# An antibody Fv against a Phreatobacter recombinase domain-containing protein

The target, a recombinase domain-containing protein from Phreatobacter (possibly one domain of it): MTSGKARDDNEMARALFDGFVDAILPVIRDYLAHGTRDHAAIAEAFNARGIPCWGRERWIATDIRMVLSHGQTRQQASTR

The starting Fv: VH: EVKLQESGGGLVQPGGSLKLSCATSGFTFSSYPMYWVRQTPEKRLEWVAYISRGGSEKYYPDTVKGRFTISRDNAKNTLYLQMSRLKSEDTAMYYCARGVGGFGMDYWGQGTTVTVSS VL: DIVLTQSPSSLSASLGDTITITCHASQNILTILSWYQQKPGNIPKLLIYKASNLNTGVPSRFSGSGSGTGFTLTISSLQPEDIATYYCQQTFSPTTTFGGGTKLEIK

Structure prediction before any mutation:
């Protein structure tokens, strides 16, 4: 039997990840707007600035692409 | 001992140009991103330029974009700020500062004063 | 640009007091916020980075907390040498910004 505590923890983890993506996505877009278009370069800028990576010690280009992809999906789902 | 020393400030007329230098020593300059920050007569701190450790990434606020250019010479351990089309609101003390792993600016120079006045 | 709003703009306190200064960010900046101290006539000095980490040589009576949009700097056991203006800064965005400052005076 799944406990209410275990379900609440899973919902909190999802909410924290979505909040993380929502916070990071505008910053990735700011880097793109300022001419840093290579995803590896954005990842290195994040590492140099101490921005924490979700579930990993440091950012790589794949993490940037996954945040962009996840954010686009969320934006499309919530757009009215 | 980490040292940063700005130079090149002075009095300039509106529309004029000025190039600031920041001589550095006591650390591996090429390993650090660098900043220019100014402090207005009202004591507000305003960031004016950023340059990555290799010099490939440069960022500016809209207030100076197109007028100011940051550059670095890693072989000479020197940071530069070329300022053009200066305005009275550019009057400030200009600091160079060392970035620390994205944690802000741990060492600052003593500053050089730029005054833009008729 | 990410706007940082400091409160209060000035503060008067007695020696030995505990005081707090707040910094509010116009968007979520995670923990990528630094605090600086500028004593009269001096250059700014880094006190705290990543919201809560004390820079080398900073007395333990300084502490920082917060994440997201709300951050605080706390000074306990206020000392005469703490007379300064305090600034917050975010380096989360490629366009870093500073708060407007909080001037601390001793009564």
């Amino acid at each position: 039997m799944t406990s209410g505590k275990a379900r609440d923890d899973n919902e909190m983890a999802r909410a924290l990840f979505d909040g993380f993506v929502d916070a990071i996505l505008p910053v990735i877009r700011d880097y793109l707007a300022h001419g840093t278009r290579d995803h590896a370069a954005i990842a290195e800028a994040f590492n140099a600035r101490g921005i924490p990576c979700w579930g990993r010690e440091r950012w790589i280009a794949t993490d940037i692409r996954m945040v962009l992809s996840h954010g686009q999906t969320r934006q499309q789902a919530s757009t009215r | 001992e980490v040292k940063l020393q700005e130079s090149g400030g002075g009095l300039v007329q509106p529309g004029g140009s000025l190039k600031l230098s920041c001589a550095t020593s006591g650390f591996t300059f090429s390993s650090y991103p660098m900043y220019w920050v100014r402090q207005t007569p009202e004591k507000r701190l305003e960031w004016v330029a950023y340059i990555s450790r290799g010099g490939s990434e440069k960022y500016y606020p809209d207030t100076v974009k197109g007028r100011f250019t940051i550059s670095r010479d890693n072989a000479k351990n020197t940071l530069y700020l070329q300022m053009s089309r200066l305005k009275s609101e550019d009057t400030a003390m200009y600091y160079c500062a060392r970035g620390v792993g994205g944690f802000g600016m741990d060492y600052w120079g003593q500053g050089t004063t730029v005054t833009v006045s008729s | 640009d990410i706007v940082l709003t400091q409160s209060p703009s000035s503060l008067s306190a007695s020696l030995g007091d505990t005081i707090t200064i707040t910094c509010h960010a116009s968007q979520n900046i995670l923990t990528i916020l630094s605090w600086y101290q500028q004593k009269p006539g001096n250059i700014p000095k880094l006190l705290i980075y990543k919201a809560s980490n004390l820079n080398t040589g900073v007395p333990s009576r300084f502490s920082g907390s917060g994440s997201g949009t709300g951050f605080t700097l706390t000074i306990s056991s206020l000392q005469p040498e703490d007379i300064a203006t305090y600034y917050c800064q975010q380096t989360f965005s490629p366009t870093t910004t500073f708060g407007g400052g909080t001037k601390l005076e001793i009564k």

The target's site combines helical residues, including Ala23, Val27, Tyr31, His34, Ala48 and Arg49, with loop residues such as Thr36, Ile51 and Arg58. Binder residues are labelled heavy or light and numbered sequentially along each chain; all others are the target's.

Every structure and outcome here is computed, and none is measured. Each variant is compared with the template, the best design so far.

## Heavy glycine 101 to aspartate

Q: What does adding an acidic side chain to CDR-H3 do?

A: Predicted affinity increases. Heavy Gly101 only grazes the stretch from Asn47 to Gly50, whereas aspartate rests against Ala48. That firmer contact may outweigh heavy Phe103 losing touch with Gly50. This variant becomes the template.

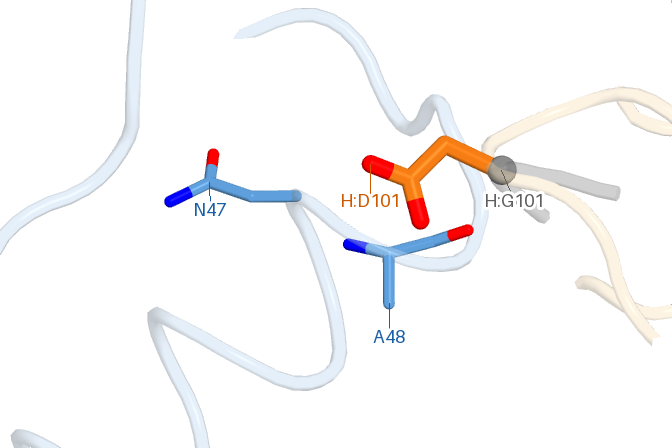
Heavy glycine 101 to aspartate beside Asn47 and Ala48, with the old side chain gray, the new one orange and target residues blue. Dashes in these pictures mark polar contacts in a single prediction; the text goes by what most predictions agree on, which may be fewer bonds.

## Light isoleucine 32 to glutamine

Q: How does a polar side chain fare here in CDR-L1?

A: Predicted binding is much weaker. Light Ile32 lies against Ile51, and with glutamine the complex cannot be placed reliably. An amide is probably a poor partner for that hydrocarbon surface.

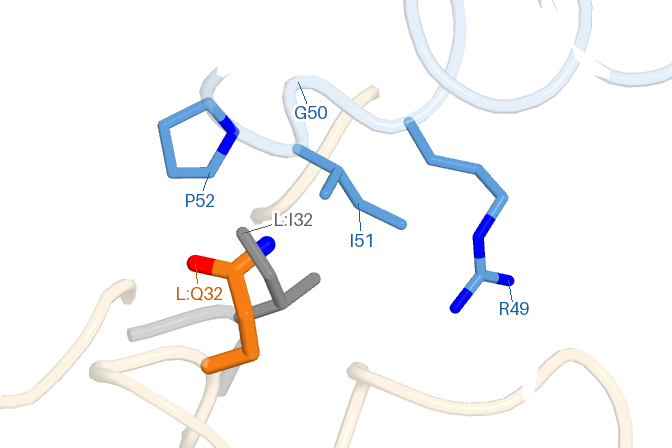
Light isoleucine 32 to glutamine, with Arg49, Gly50, Ile51 and Pro52.

## Light isoleucine 32 to valine

Q: And a smaller hydrophobic side chain?

A: Predicted affinity is essentially unchanged. Valine keeps the nonpolar contact with Ile51, and light Leu30 gains one with Ile24. The template retains isoleucine.

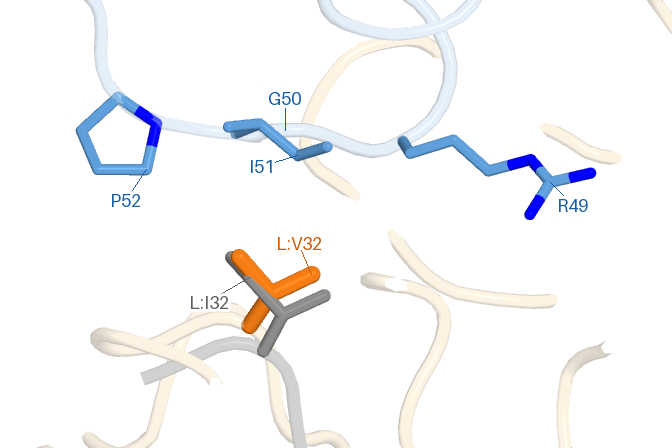
Light isoleucine 32 to valine, with Arg49, Gly50, Ile51 and Pro52.

## Heavy glycine 104 to leucine

Q: What follows from adding bulk at this CDR-H3 position?

A: The replacement is expected to reduce affinity. Heavy Gly104 has no lasting target contact, and the leucine variant has no dependable binding geometry. The loop may need glycine's flexibility or small size.

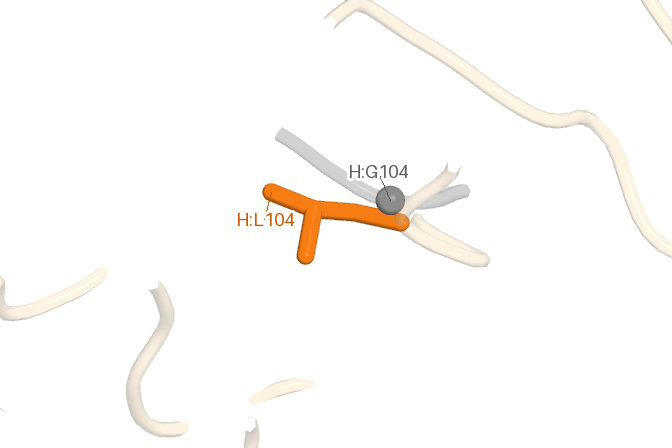
Heavy glycine 104 to leucine, with no target residue near enough to draw.

## Light proline 94 to alanine

Q: What happens when a methyl group replaces this CDR-L3 ring?

A: Predicted affinity decreases sharply. Light Pro94 sits against Asp30 and Tyr31, while alanine leaves the arrangement of the complex uncertain. It may offer too little surface to this helix.

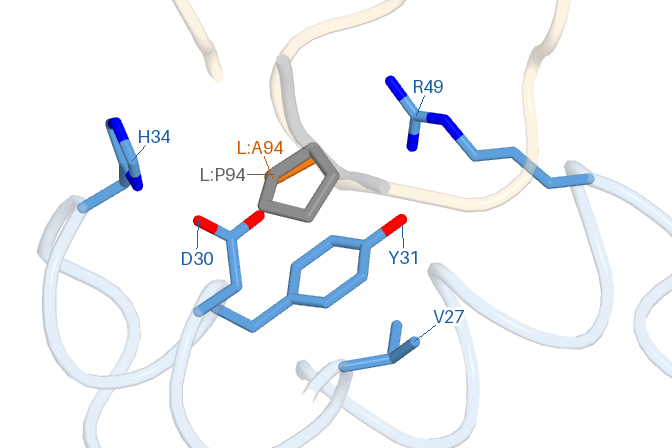
Light proline 94 to alanine, with Val27, Asp30, Tyr31, His34 and Arg49.

## Heavy tyrosine 50 to glutamate

Q: What does a negative charge in CDR-H2 do near Arg49?

A: Predicted binding stays about level. Heavy Tyr50 only brushes Arg49, whereas glutamate forms a salt bridge with it. The cost of stripping water from the charges may cancel their attraction. Tyrosine stays in the template.

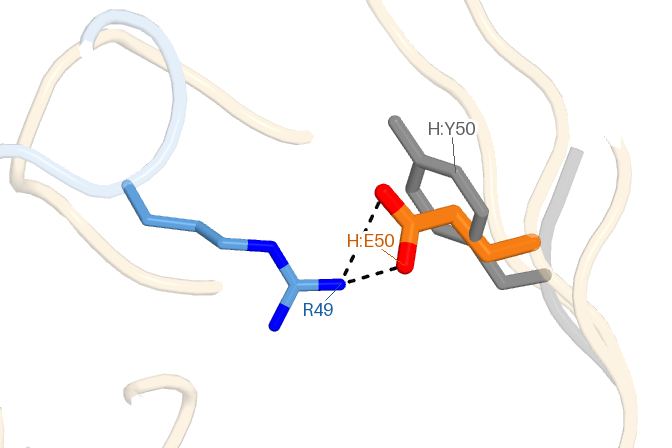
Heavy tyrosine 50 to glutamate, with Arg49.

## Light phenylalanine 92 to histidine

Q: How does a different aromatic ring perform in CDR-L3?

A: This variant is a far poorer predicted binder. Light Phe92 covers a hydrophobic patch formed by Ala23, Ile24, Val27 and Ile51. Histidine yields no trustworthy complex, probably because its smaller, polar ring suits that patch badly.

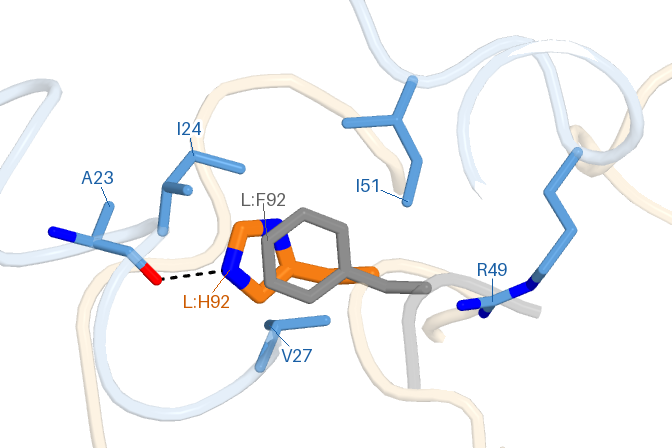
Light phenylalanine 92 to histidine, with Ala23, Ile24, Val27, Arg49 and Ile51.

## Light threonine 31 to aspartate, proline 94 to tyrosine and threonine 96 to leucine

Q: What do these replacements do together?

A: They are expected to enhance affinity. Light Tyr94 keeps proline's contacts with Asp30 and Tyr31, reaches His34 and makes a backbone hydrogen bond to Arg49. Light Leu96 leans on Arg49, where threonine had no stable contact. Neither residue at light 31 engages the target steadily.

The heavy chain adjusts too. Heavy Asp101 gains Asn47, and heavy Glu57 meets Ala41 but nears the like-charged Asp38. Heavy Glu57 and Tyr59 lose their hydrogen bonds to Thr36, and the latter leaves His34. No single replacement can take the credit, and all three enter the template.

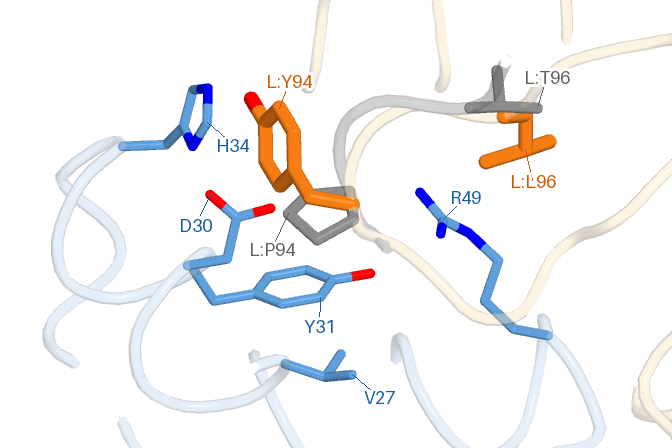
Light proline 94 to tyrosine and threonine 96 to leucine, with Val27, Asp30, Tyr31, His34 and Arg49.

## Heavy arginine 53 to glutamine

Q: What comes of removing a positive charge from CDR-H2?

A: Predicted binding is weaker. Heavy Arg53 lies near the similarly charged Arg58. Glutamine removes that repulsion but holds no target contact, and heavy Gly102 loses a backbone hydrogen bond with Asn47. Arginine's attraction to nearby Glu44 may also be missed.

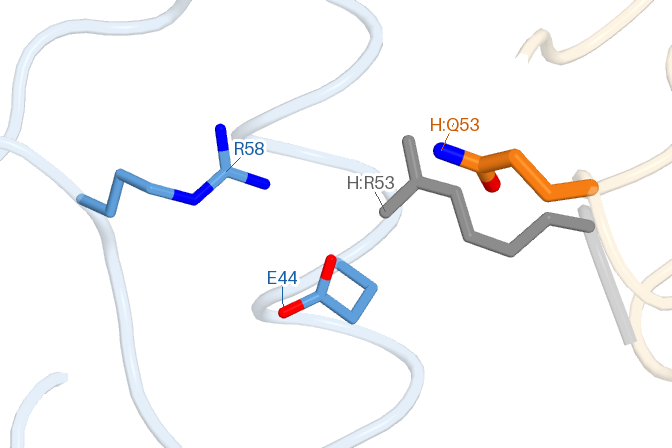
Heavy arginine 53 to glutamine, with Glu44 and Arg58.

## Heavy glycine 102 to phenylalanine

Q: How does CDR-H3 respond to a large ring here?

A: Predicted affinity falls steeply. Heavy Gly102 bonds backbone to backbone with Asn47, and phenylalanine gives no credible docked structure. So close an approach probably leaves no room for a ring.

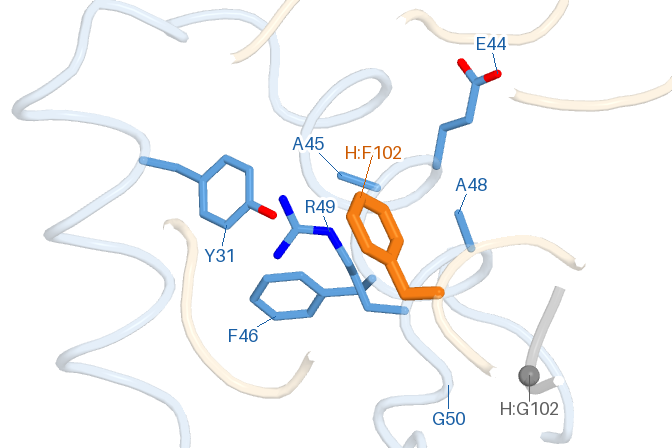
Heavy glycine 102 to phenylalanine, laid onto the template's pose, with Tyr31, Glu44, Ala45, Phe46, Ala48, Arg49 and Gly50.

## Light leucine 96 to phenylalanine

Q: What does an aromatic side chain do beside Arg49?

A: It is expected to reduce affinity greatly. Light Leu96 nestles against Arg49, but with phenylalanine the binding mode is unresolved. Although rings can stack with arginine, this one may be too bulky for the space.

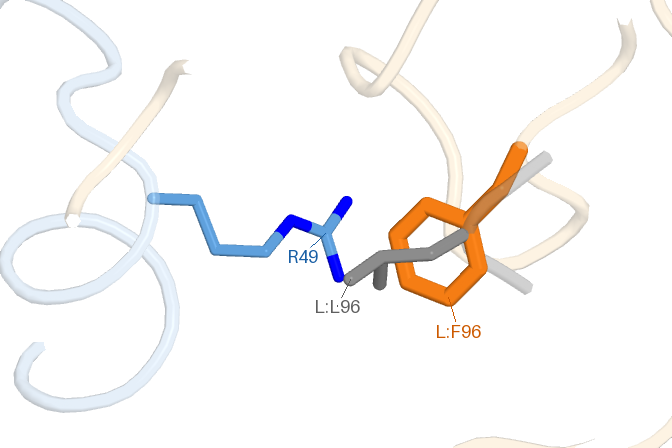
Light leucine 96 to phenylalanine, with Arg49.

## Light isoleucine 32 to valine

Q: How does this replacement behave in the current template?

A: Predicted binding is much stronger. Light Ile32 now only skims Arg49 through Pro52, whereas valine settles against Ile51 and light Phe92 regains Ala23. The shorter side chain may fit better after the intervening replacements, so a neutral result need not hold in another background. Valine is carried forward.

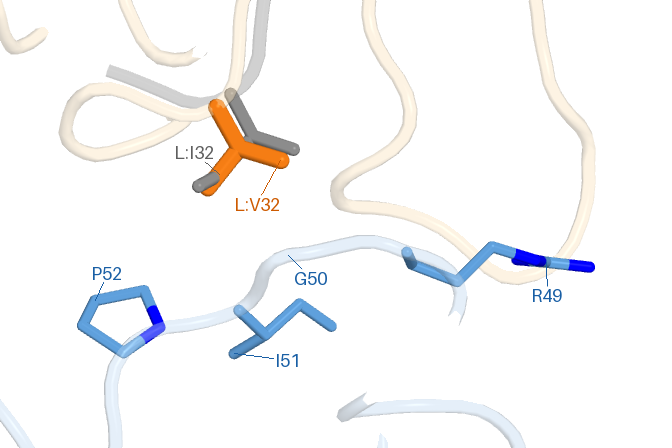
Light isoleucine 32 to valine, with Arg49, Gly50, Ile51 and Pro52.

## Heavy phenylalanine 103 to aspartate

Q: What happens when this CDR-H3 ring becomes an acid?

A: Predicted affinity hardly moves. Neither side chain holds a contact with the target, which may explain the tolerance. Ala48 exchanges heavy Asp101 for heavy Pro33 as a partner. The template is unchanged.

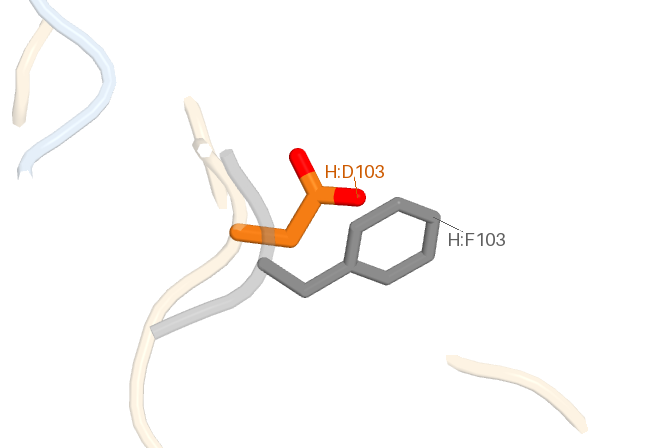
Heavy phenylalanine 103 to aspartate, with no target residue close enough to show.

## Heavy valine 100 to glycine

Q: What is the effect of removing this CDR-H3 side chain?

A: The variant is a poorer predicted binder. Both residues are only marginally in touch with Ala48, but heavy Asp101 loses Asn47 and Ala48, even as heavy Pro33 picks up the latter. Valine may help position its neighbour.

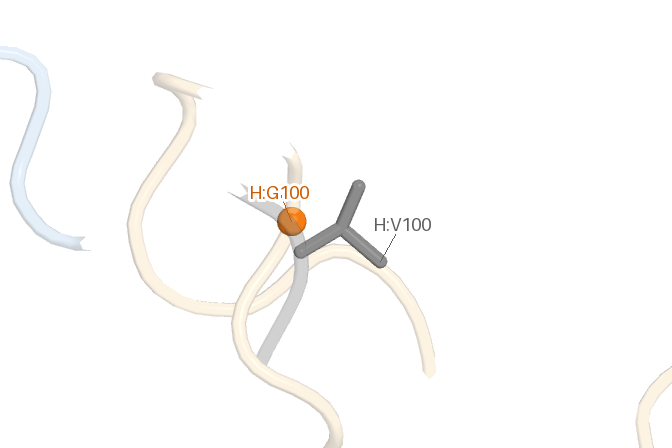
Heavy valine 100 to glycine, with no target residue within drawing range.

## Heavy glycine 104 to leucine

Q: What does leucine do here in the present background?

A: Predicted affinity decreases. Glycine has no persistent contact, leucine only glances off Ala48 and Arg49, and heavy Asp101 slips away from Ala48. Both attempts suggest that bulk here disturbs the loop.

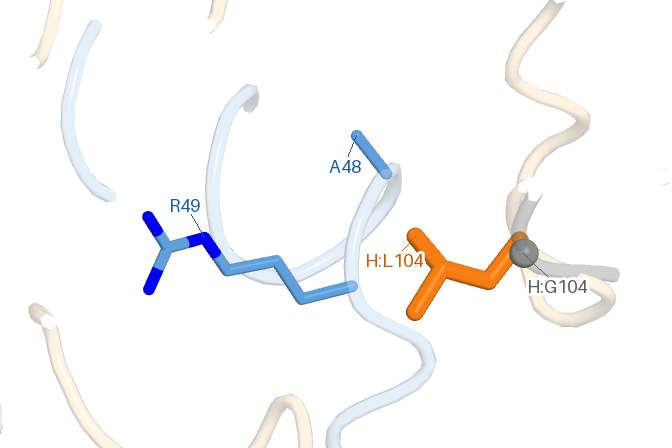
Heavy glycine 104 to leucine, with Ala48 and Arg49.

## Heavy tyrosine 50 to methionine

Q: How does a flexible, nonpolar side chain fare here?

A: This variant is a better predicted binder. Heavy Tyr50 now just grazes Ala45 and Ala48, while methionine lies along Arg49. Heavy Pro33 gains Ala48 and heavy Tyr59 gains Ala45, though light Val32 loses Ile51. Given glutamate's neutral result in an earlier template, close fit may matter more here than charge. Methionine joins the template.

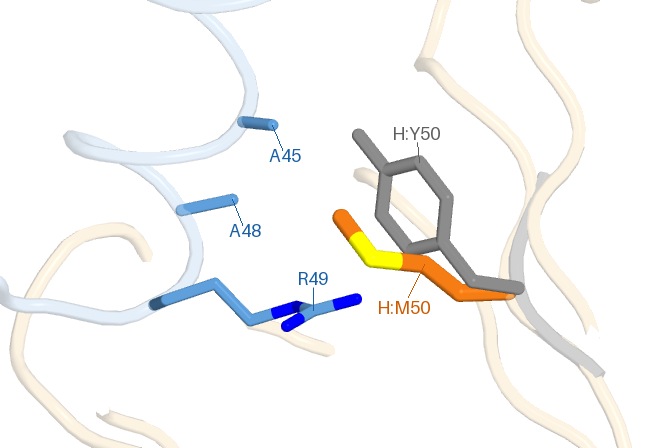
Heavy tyrosine 50 to methionine, with Ala45, Ala48 and Arg49.

## Light tyrosine 94 to leucine

Q: What follows from an aliphatic side chain at this position?

A: Predicted binding is weaker. Leucine keeps the contacts with Asp30, Tyr31 and His34 and the backbone hydrogen bond to Arg49. Heavy Tyr59 trades its packing against Thr36 for a hydrogen bond and gains His34. These contacts do not explain the decrease.

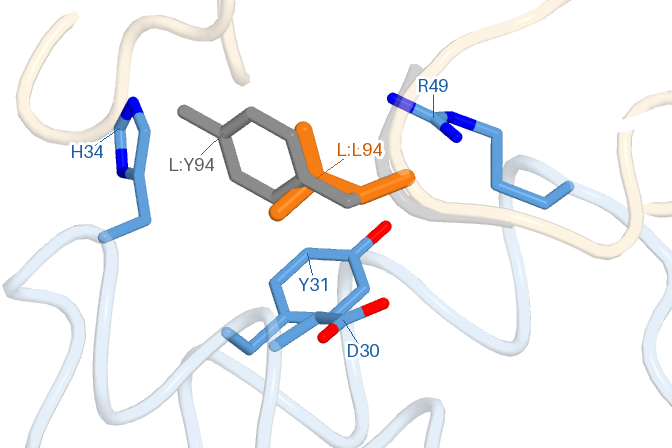
Light tyrosine 94 to leucine, with Asp30, Tyr31, His34 and Arg49.

## The final design

The best design overall is the last template, with heavy Met50 and Asp101 and light Asp31, Val32, Tyr94 and Leu96. Its predicted binding is much stronger than that of the starting Fv, and its interface is modelled with confidence.

Its sequence: VH: EVKLQESGGGLVQPGGSLKLSCATSGFTFSSYPMYWVRQTPEKRLEWVAMISRGGSEKYYPDTVKGRFTISRDNAKNTLYLQMSRLKSEDTAMYYCARGVDGFGMDYWGQGTTVTVSS VL: DIVLTQSPSSLSASLGDTITITCHASQNILDVLSWYQQKPGNIPKLLIYKASNLNTGVPSRFSGSGSGTGFTLTISSLQPEDIATYYCQQTFSYTLTFGGGTKLEIK

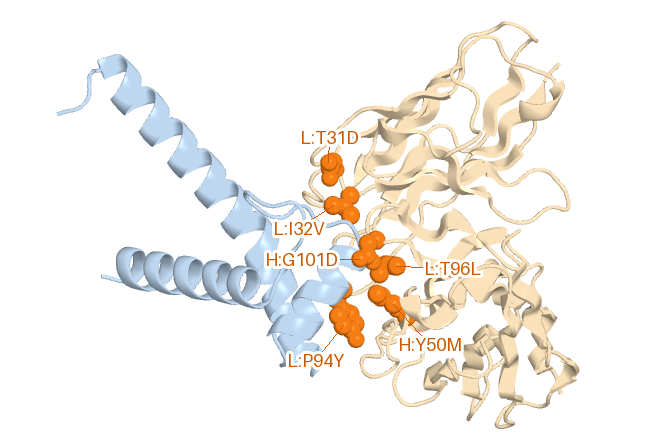
The final complex, with the target pale blue, the binder pale orange and side chains that differ from the start as orange spheres.

## What this target wants

The predictions favor surrounding Arg49 with flexible, nonpolar side chains at heavy 50 and light 96, supported by hydrogen bonds from light Thr91, Ser93 and Tyr94. They favor phenylalanine at light 92 over Ala23, Ile24 and Val27, tyrosine at light 94 against Asp30, Tyr31 and His34, and a compact hydrophobic valine at light 32.

In the heavy chain, they favor Asp101 and Arg53, which in the final model form salt bridges with Arg58 and Glu44 respectively. Heavy Gly102 brings the backbone up to Asn47, and heavy Val100 appears to support the loop. Heavy 103 tolerates either a ring or an acid.

The predictions disfavor bulk at heavy 102 and 104, phenylalanine at light 96, polar replacements at light 32 and 92, and alanine or leucine at light 94.